# Minibinder design against a Plasmodiophora brassicae macro domain-containing protein

Target sequence: MVDPKCKLRPRRGAGGACDRGWKMEVEAVVNAANRSLRRSRGLCEAIFQGAGVSDMEKALKPLAPCPLGGVRLTPGFKLPAKYVIHAVAPTNGGEPSEHETKALLNCYWNTLELCKEEGIKQVAFPCLGTGIVGFPHRQATSIALMTVRDWMYTDNNETFMDKVIFTAIRRTDIALYQELLPLFFRN

Starting binder sequence: MRRRKSRREREREIVRRVVERARERLIREGVTDPEELERLLREVERRAKRAYRILRKIIIPKLDEEASYLNLPGAIVVSIDNAIEEALQ

In silico complex, binder last:
């Protein structure tokens, strides 16, 4: 829920969080990219426009192609985030194949591995893989939470990572994250 | 706005409740050896602490539109404290 008149009190840059309106520090945002790493509609367009289309296209050109499940790092340029991590999620719908399921899993895993390699401690994800003909949302959300859980429990990764942020526009997707989270982190 | 507990206070409170529920359950299930019960409860406590530390790093903000994704510092986060405690059961 985003209430623009929540009347939260701004703080001295070190955001004093309540349940709403606190400031998140985010070093990297994930782009729902395609294999060619070219500008496309939706979130990708918004990221290119926010970063500066010319700068982002120039940075991505030598990094293409990127396979399904793969990731590429660029600066954020004009974005508030320092970095963009371009993740290529599968876009096929219906019953997802094992290959597509692994590719979506790899988007999360490879993003987190890249974060560790590059010293990125805060990363935000959109709902990957749920476009027009994408995964059923419950399955995509399950893969996201399962993969982050497995990554956090691997080695000492939880001591490295400060924030993993799952964003959603649809209230039903928020509800899925909230419903599924305890199931994947149950002891 | 509600008064904020420290992260350590929230961790201790939630972990304490998880351990007490586990104690009650293990006794009901017939764990009679005090040394075995205490060993199991220390393991429950250790796992609960690690799980809490991981879960508090997961943040799930609702966005009004795609453009909000580009400026997350202004996003509003819904509390997940209840989901954390449920997961630790």
């Amino acid at each position: 829920m985003v209430d623009p008149k929540c009347k939260l009190r701004p703080r001295r840059g070190a955001g004093g969080a309540c349940d709403r309106g606190w400031k998140m520090e985010v070093e990297a945002v994930v782009n729902a990219a395609n294999r060619s790493l070219r500008r496309s509609r939706g979130l990708c367009e918004a990221i290119f426009q926010g970063a500066g289309v010319s700068d982002m296209e120039k940075a991505l050109k030598p990094l293409a192609p990127c396979p399904l499940g793969g990731v590429r790092l660029t600066p954020g340029f004009k974005l508030p985030a320092k970095y963009v991590i371009h993740a290529v999620a599968p876009t096929n719908g219906g019953e997802p194949s094992e290959h597509e399921t692994k590719a979506l899993l790899n988007c999360y895993w490879n993003t987190l591995e890249l974060c560790k390699e590059e010293g990125i401690k805060q990363v935000a994800f959109p709902c990957l893989g749920t476009g027009i003909v994408g995964f059923p949302h419950r399955q995509a959300t399950s893969i996201a939470l399962m993969t982050v859980r497995d990554w956090m429990y691997t080695d000492n990764n939880e001591t490295f990572m400060d924030k993993v942020i799952f964003t959603a526009i649809r209230r039903t997707d928020i509800a899925l994250y909230q419903e599924l989270l305890p199931l994947f982190f149950r002891n | 706005m509600r008064r904020r507990k420290s992260r350590r206070e929230r961790e201790r409170e939630i972990v304490r409740r998880v351990v007490e529920r586990a104690r009650e359950r293990l006794i009901r299930e017939g764990v009679t050896d005090p040394e075995e019960l205490e060993r199991l409860l220390r393991e429950v406590e250790r796992r609960a602490k690690r799980a809490y530390r991981i879960l508090r790093k997961i943040i799930i903000p609702k966005l009004d539109e795609e453009a909000s994704y580009l400026n997350l510092p202004g996003a509003i986060v819904v509390s997940i404290d209840n989901a954390i405690e449920e997961a630790l059961q």

All structures and effects on binding here are computed predictions, not measurements.

## P61V and L72P

Two edits are made to the binder, P61V and L72P, and the predicted outcome is an improvement. In strand 1, V61 supplies the backbone NH that proline lacks and gains a hydrogen bond with target F166, plausibly strengthening the strand pairing. Loop position 72 moves from target V26 to K23 as the pose shifts, so credit is uncertain. This mutant becomes the parent sequence.

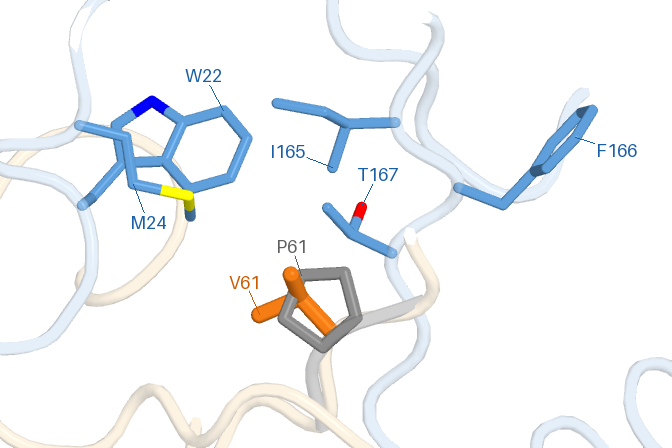
P61V near target W22, M24, I165, F166 and T167, with the old side chain gray, the new one orange and target residues blue. These views use one predicted model apiece and draw its polar contacts as dashes; the text follows the consensus of the predictions, so the two can differ.

## K57F and L70M

Predicted binding after K57F and L70M is sharply reduced. At the end of helix 2, K57 donates hydrogen bonds to the backbone of target E158 and M161, which a phenyl ring cannot do. M70 in helix 3 keeps leucine's partners, making the lost lysine the likelier cause. The parent sequence stays.

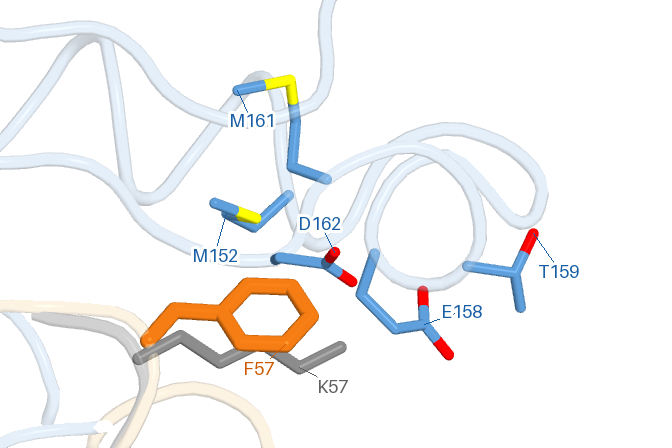
K57F near target M152, E158, M161 and D162.

## I60V and E86Q

If I60V and E86Q are applied, binding is expected to stay flat. The smaller V60 in strand 1 still reaches target Y177, and Q86 in helix 4 still lies against target P182, suggesting that neither the extra carbon nor the charge is essential. Neither edit is kept.

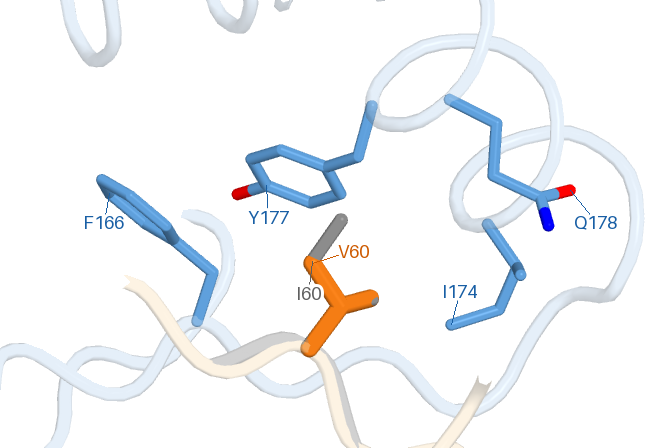
I60V near target F166, I174, Y177 and Q178.

## L55D, L70F and P72G

In silico, the affinity of the L55D, L70F, P72G mutant declines relative to the parent sequence. D55 in helix 2 places a charge beside hydrophobic target F185 and loses L181, a probable cost. F70 additionally reaches target P80, but G72 only grazes K23 and the pose shifts. All are dropped.

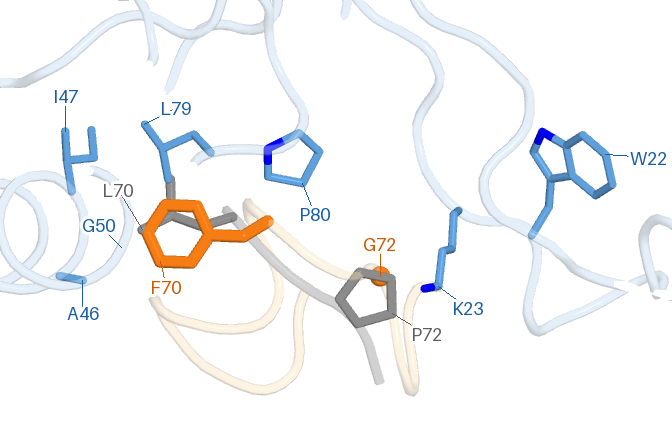
L70F and P72G near target W22, K23, A46, I47, L79 and P80.

## P73G and G74K

The binder receives P73G and G74K, and the computed outcome is stronger binding. Neither loop position previously holds a stable contact. Now G73 forms a backbone hydrogen bond with target M24, and K74 rests against target K23. Replacing rigid proline may let the loop settle onto the target. Both edits enter the parent sequence.

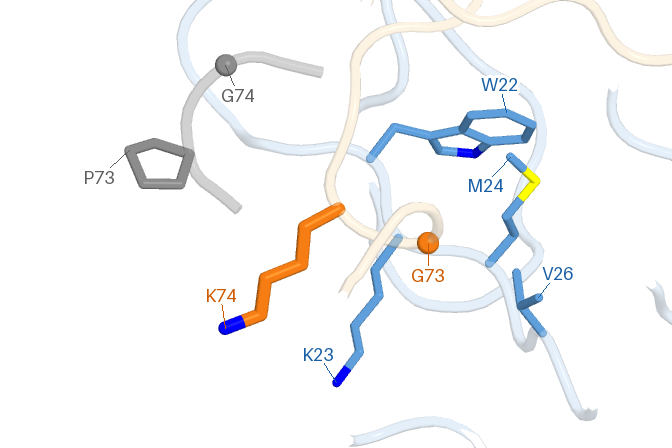
P73G and G74K near target W22, K23, M24 and V26, with the old binder laid onto the new pose.

## R4G, Y69H and A83I

Modelled binding after R4G, Y69H and A83I is reduced. Y69 in helix 3 fills a largely hydrophobic pocket and hydrogen bonds to the backbone of target V30 and A124. The shorter histidine loses those bonds and much of the packing, and the pose shifts. This probably matters more than removing the peripheral R4 or extending I83, in helix 4, to target Q178. The mutant is discarded.

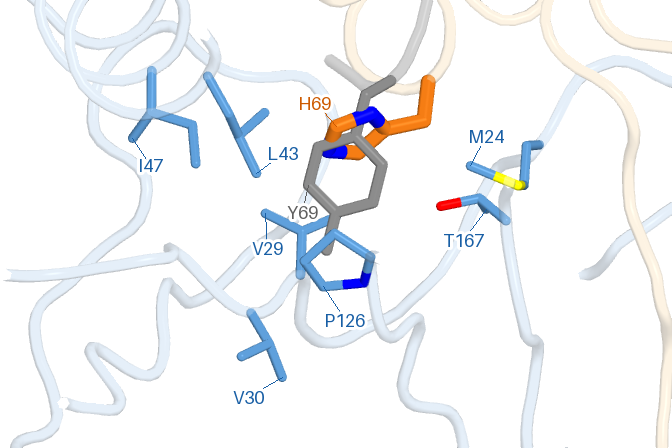
Y69H near target V29, V30, L43, P126 and T167.

## L55F, E65Q and E66F

With L55F, E65Q and E66F applied, binding is predicted to go down. F55 keeps target L181 and F185, and loop position 65 remains marginal. In helix 3, F66 adds packing on target I169 but gives up glutamate's hydrogen bond to the target L43 backbone, a possible cost. The parent sequence is retained.

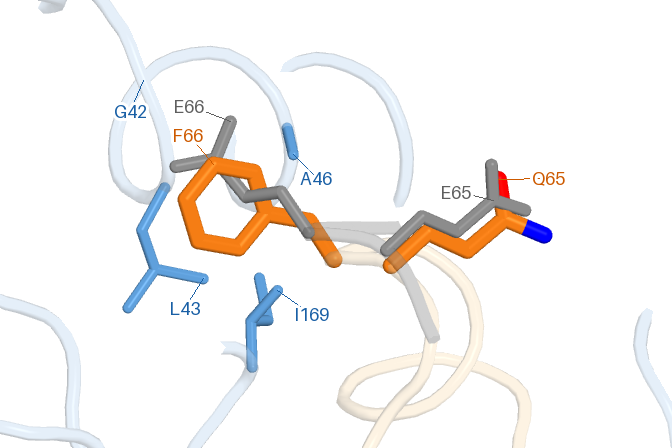
E66F and E65Q near target G42, L43, A46 and I169.

## I54L and E66D

In silico, the I54L, E66D mutant's affinity falls far below that of the parent sequence. In helix 2, leucine branches differently from I54 and loses target F185, while binder R50 loses its bonds to the backbone of target Y153 and D155. The shorter D66 loses target G42 and the bond to L43. Either edit could be responsible, and neither is kept.

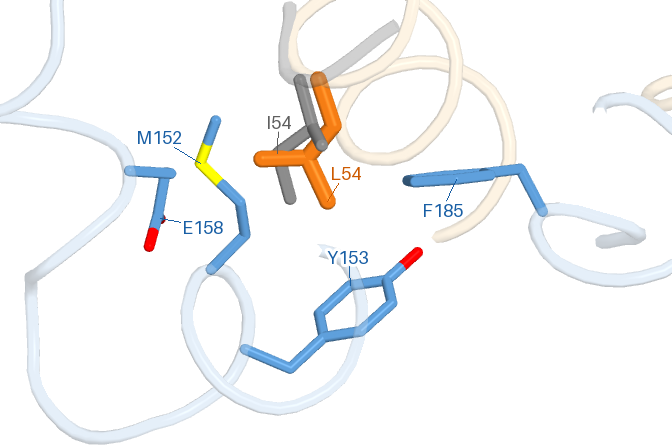
I54L near target M152, Y153, E158 and F185.

## I54M, G73P and V78T

The edits I54M, G73P and V78T are made, and the predicted outcome is a steep decline. M54 keeps isoleucine's partners, though it may fit them differently. Proline at 73 removes the backbone bond with target M24, and the more polar T78, also in a loop, leaves target I174 and Q178. The causes cannot be separated, and all are rejected.

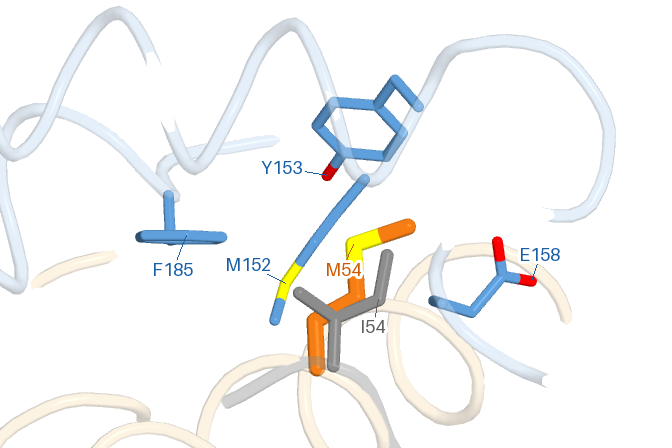
I54M near target M152, Y153, E158 and F185.

## A51M, L55Q and L88V

Computed binding after A51M, L55Q and L88V is greatly reduced. In helix 2, the longer M51 loses alanine's packing on target N187. Q55 gains a hydrogen bond to the target F185 backbone but, like aspartate, loses L181, again suggesting a hydrophobic site. V88 in helix 4 has no lasting contact, and binder A83 and A87 leave target P182. Nothing carries forward.

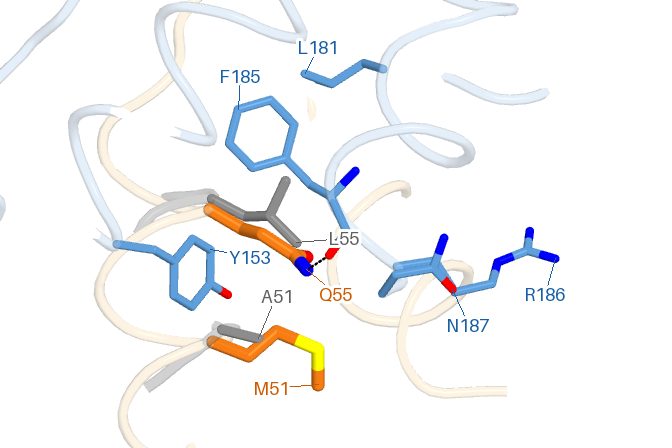
A51M and L55Q near target Y153, L181, F185 and N187.

## I60V and V61F

If I60V and V61F are applied, binding is expected to go down. F61 preserves the strand pairing but trades target T167 for M24, while binder P72 loses target V26 and V29. Since I60V appears tolerated in an earlier mutant, crowding by the ring is the likelier explanation. The parent sequence stands.

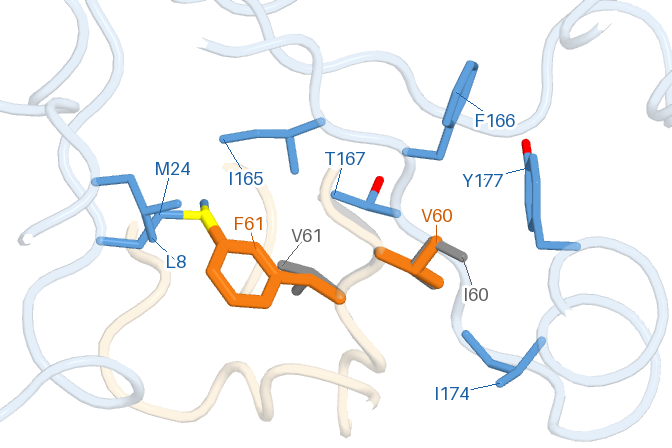
V61F and I60V near target M24, I165, T167 and Y177.

## P72L and G73S

In silico, the P72L, G73S mutant's affinity is on par with the parent sequence. L72 keeps target V26 and exchanges V29 and A124 for M24 and T167. S73 loses the backbone bond with target M24, so that bond seems dispensable, or the new packing offsets it. The edits are not adopted.

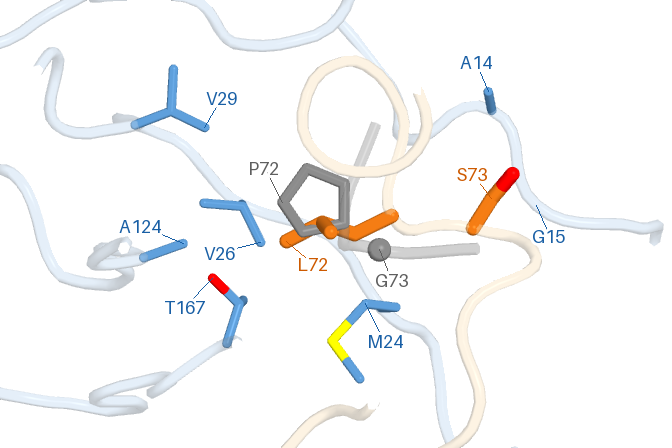
P72L and G73S near target M24, V26, V29, A124 and T167.

## I60W and I76Y

The binder takes I60W and I76Y, and the modelled outcome is a large decline. W60 reaches beyond target Y177 to F166 and L181, and loop residue Y76 newly meets target L8. However, binder I59 and V61 lose target M24 and T167, so the added bulk may disturb the strand. Both edits are dropped.

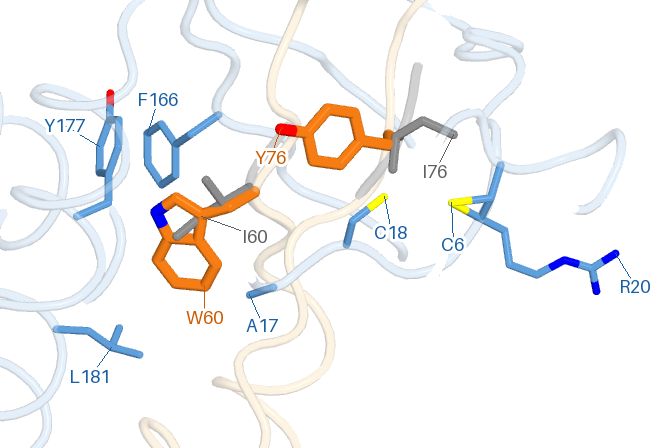
I76Y and I60W near target C6, C18, F166, Y177 and L181.

## K62A, A75G and L88M

Predicted binding after K62A, A75G and L88M is improved. In strand 1, A62 keeps target I174 but loses R171 and the bond to the I169 backbone. Loop residue G75 has no stable contact, and M88 only brushes target N187. The contacts do not explain the gain, though removing a positive charge beside target R171 might help. This mutant becomes the parent sequence.

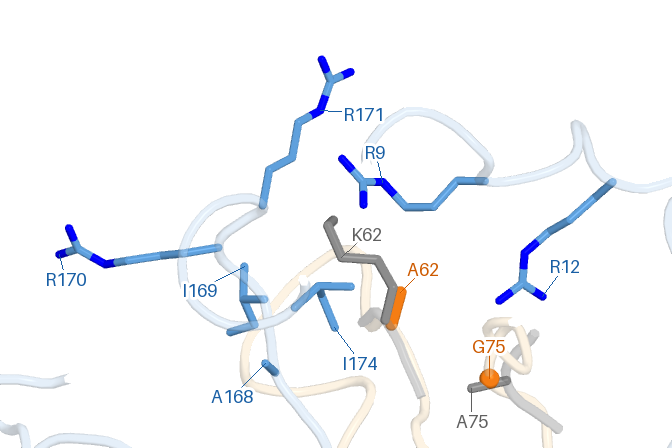
K62A and A75G near target R12, I169, R170, R171 and I174.

## I59Y and A62M

With I59Y and A62M applied, binding is predicted to stay flat. In strand 1, Y59 keeps the packing on target M24, K163 and I165 and the backbone bonds with V164 and F166. M62, like alanine, touches target I174. Both positions appear to have room for larger residues, but neither edit is kept.

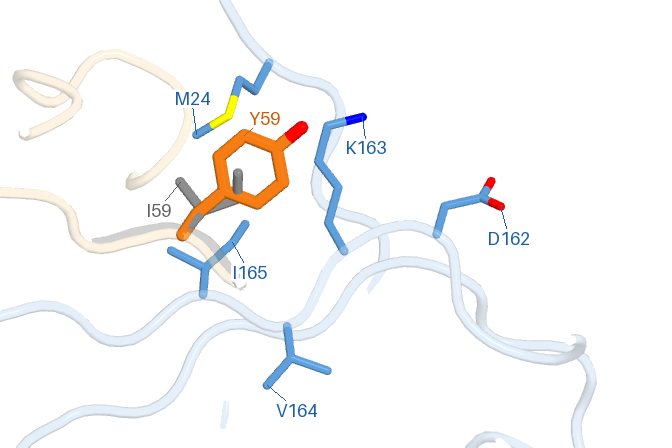
I59Y near target M24, K163, V164 and I165.

## A62E, E65N and A87F

In silico, the A62E, E65N, A87F mutant's affinity matches the parent sequence. E62 still meets target I174, with no salt bridge to R171, and N65 remains peripheral. In helix 4, F87 trades target P182 for R186 and N187, apparently an even exchange. The parent sequence is unchanged.

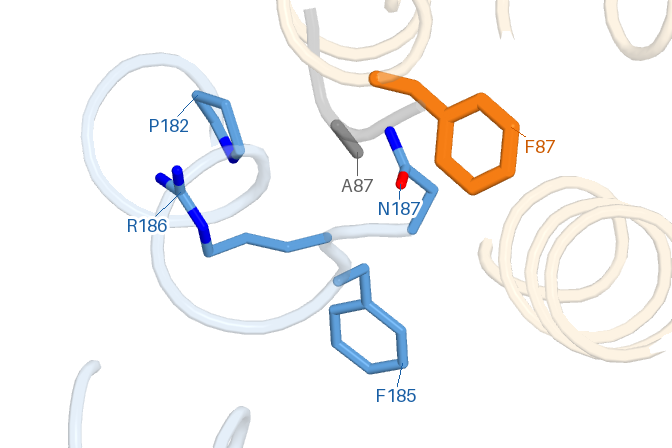
A87F near target P182, F185, R186 and N187.

## A51T and E86D

The edits A51T and E86D are made, and the predicted outcome is no change. The T51 hydroxyl adds hydrogen bonds to target Y153 and N187, and D86 keeps target P182. The new bonds may simply replace bonds to water. Neither edit carries forward.

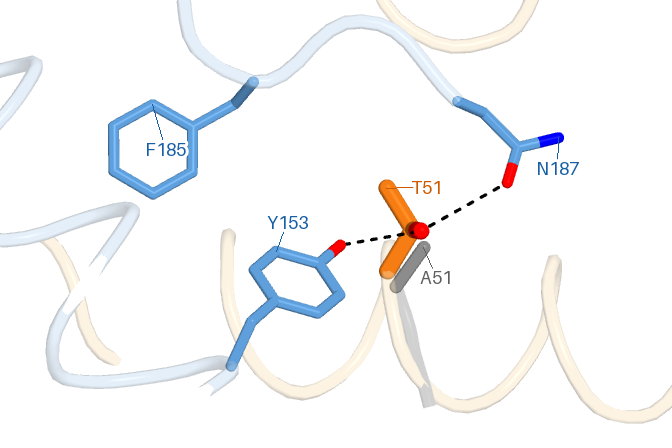
A51T near target Y153, F185 and N187.

## A51D, K57Y and E66Q

Computed binding after A51D, K57Y and E66Q is strongly reduced. D51 bonds to target Y153 but leaves N187, while Q66 keeps glutamate's contacts and adds a bond to the target G42 backbone. Y57, like phenylalanine, loses the bonds to target E158 and M161, making it the leading suspect. The mutant is discarded.

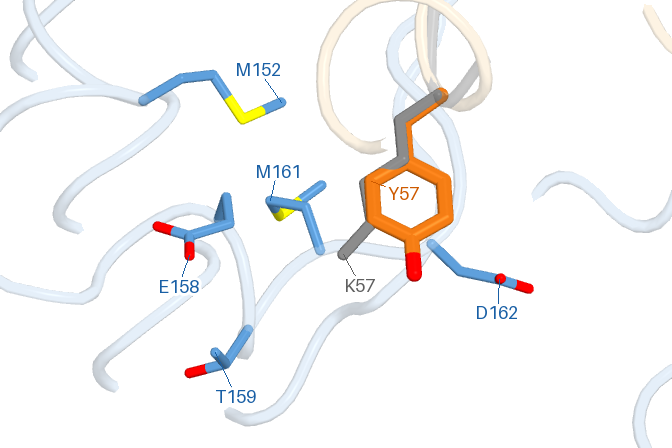
K57Y near target M152, E158, M161 and D162.

## Final design

The best design carries P61V, K62A, L72P, P73G, G74K, A75G and L88M. It is predicted to bind far better than the start, with a confidently modelled interface.

Final sequence: MRRRKSRREREREIVRRVVERARERLIREGVTDPEELERLLREVERRAKRAYRILRKIIIVALDEEASYLNPGKGIVVSIDNAIEEAMQ

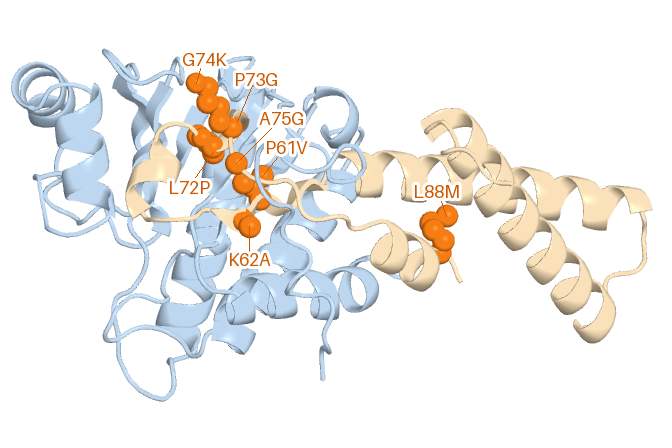
The whole final complex, with the target pale blue, the binder pale orange and side chains that differ from the start as orange spheres.

## What the target wants

The predictions favor a binder strand, residues 58–63, paired with target V164–A168, with a compact hydrophobic residue such as valine at 61. In helix 2 they favor I54 and L55 against the hydrophobic patch around target F185, flanked by R50 forming a salt bridge with target E158 and K57 bonding to backbone carbonyls. In helix 3 they favor Y69 in the pocket at target V30 and A124, with E66 and L70 alongside, followed by a loop without proline at 73. Binder positions 59, 62, 86 and 87 appear permissive.

Because the edits come in combinations, individual blame is inferred. The predictions nevertheless argue against aromatics at 57, large rings at 60 or 61, polar residues at 55, and replacing I54, E66 or Y69.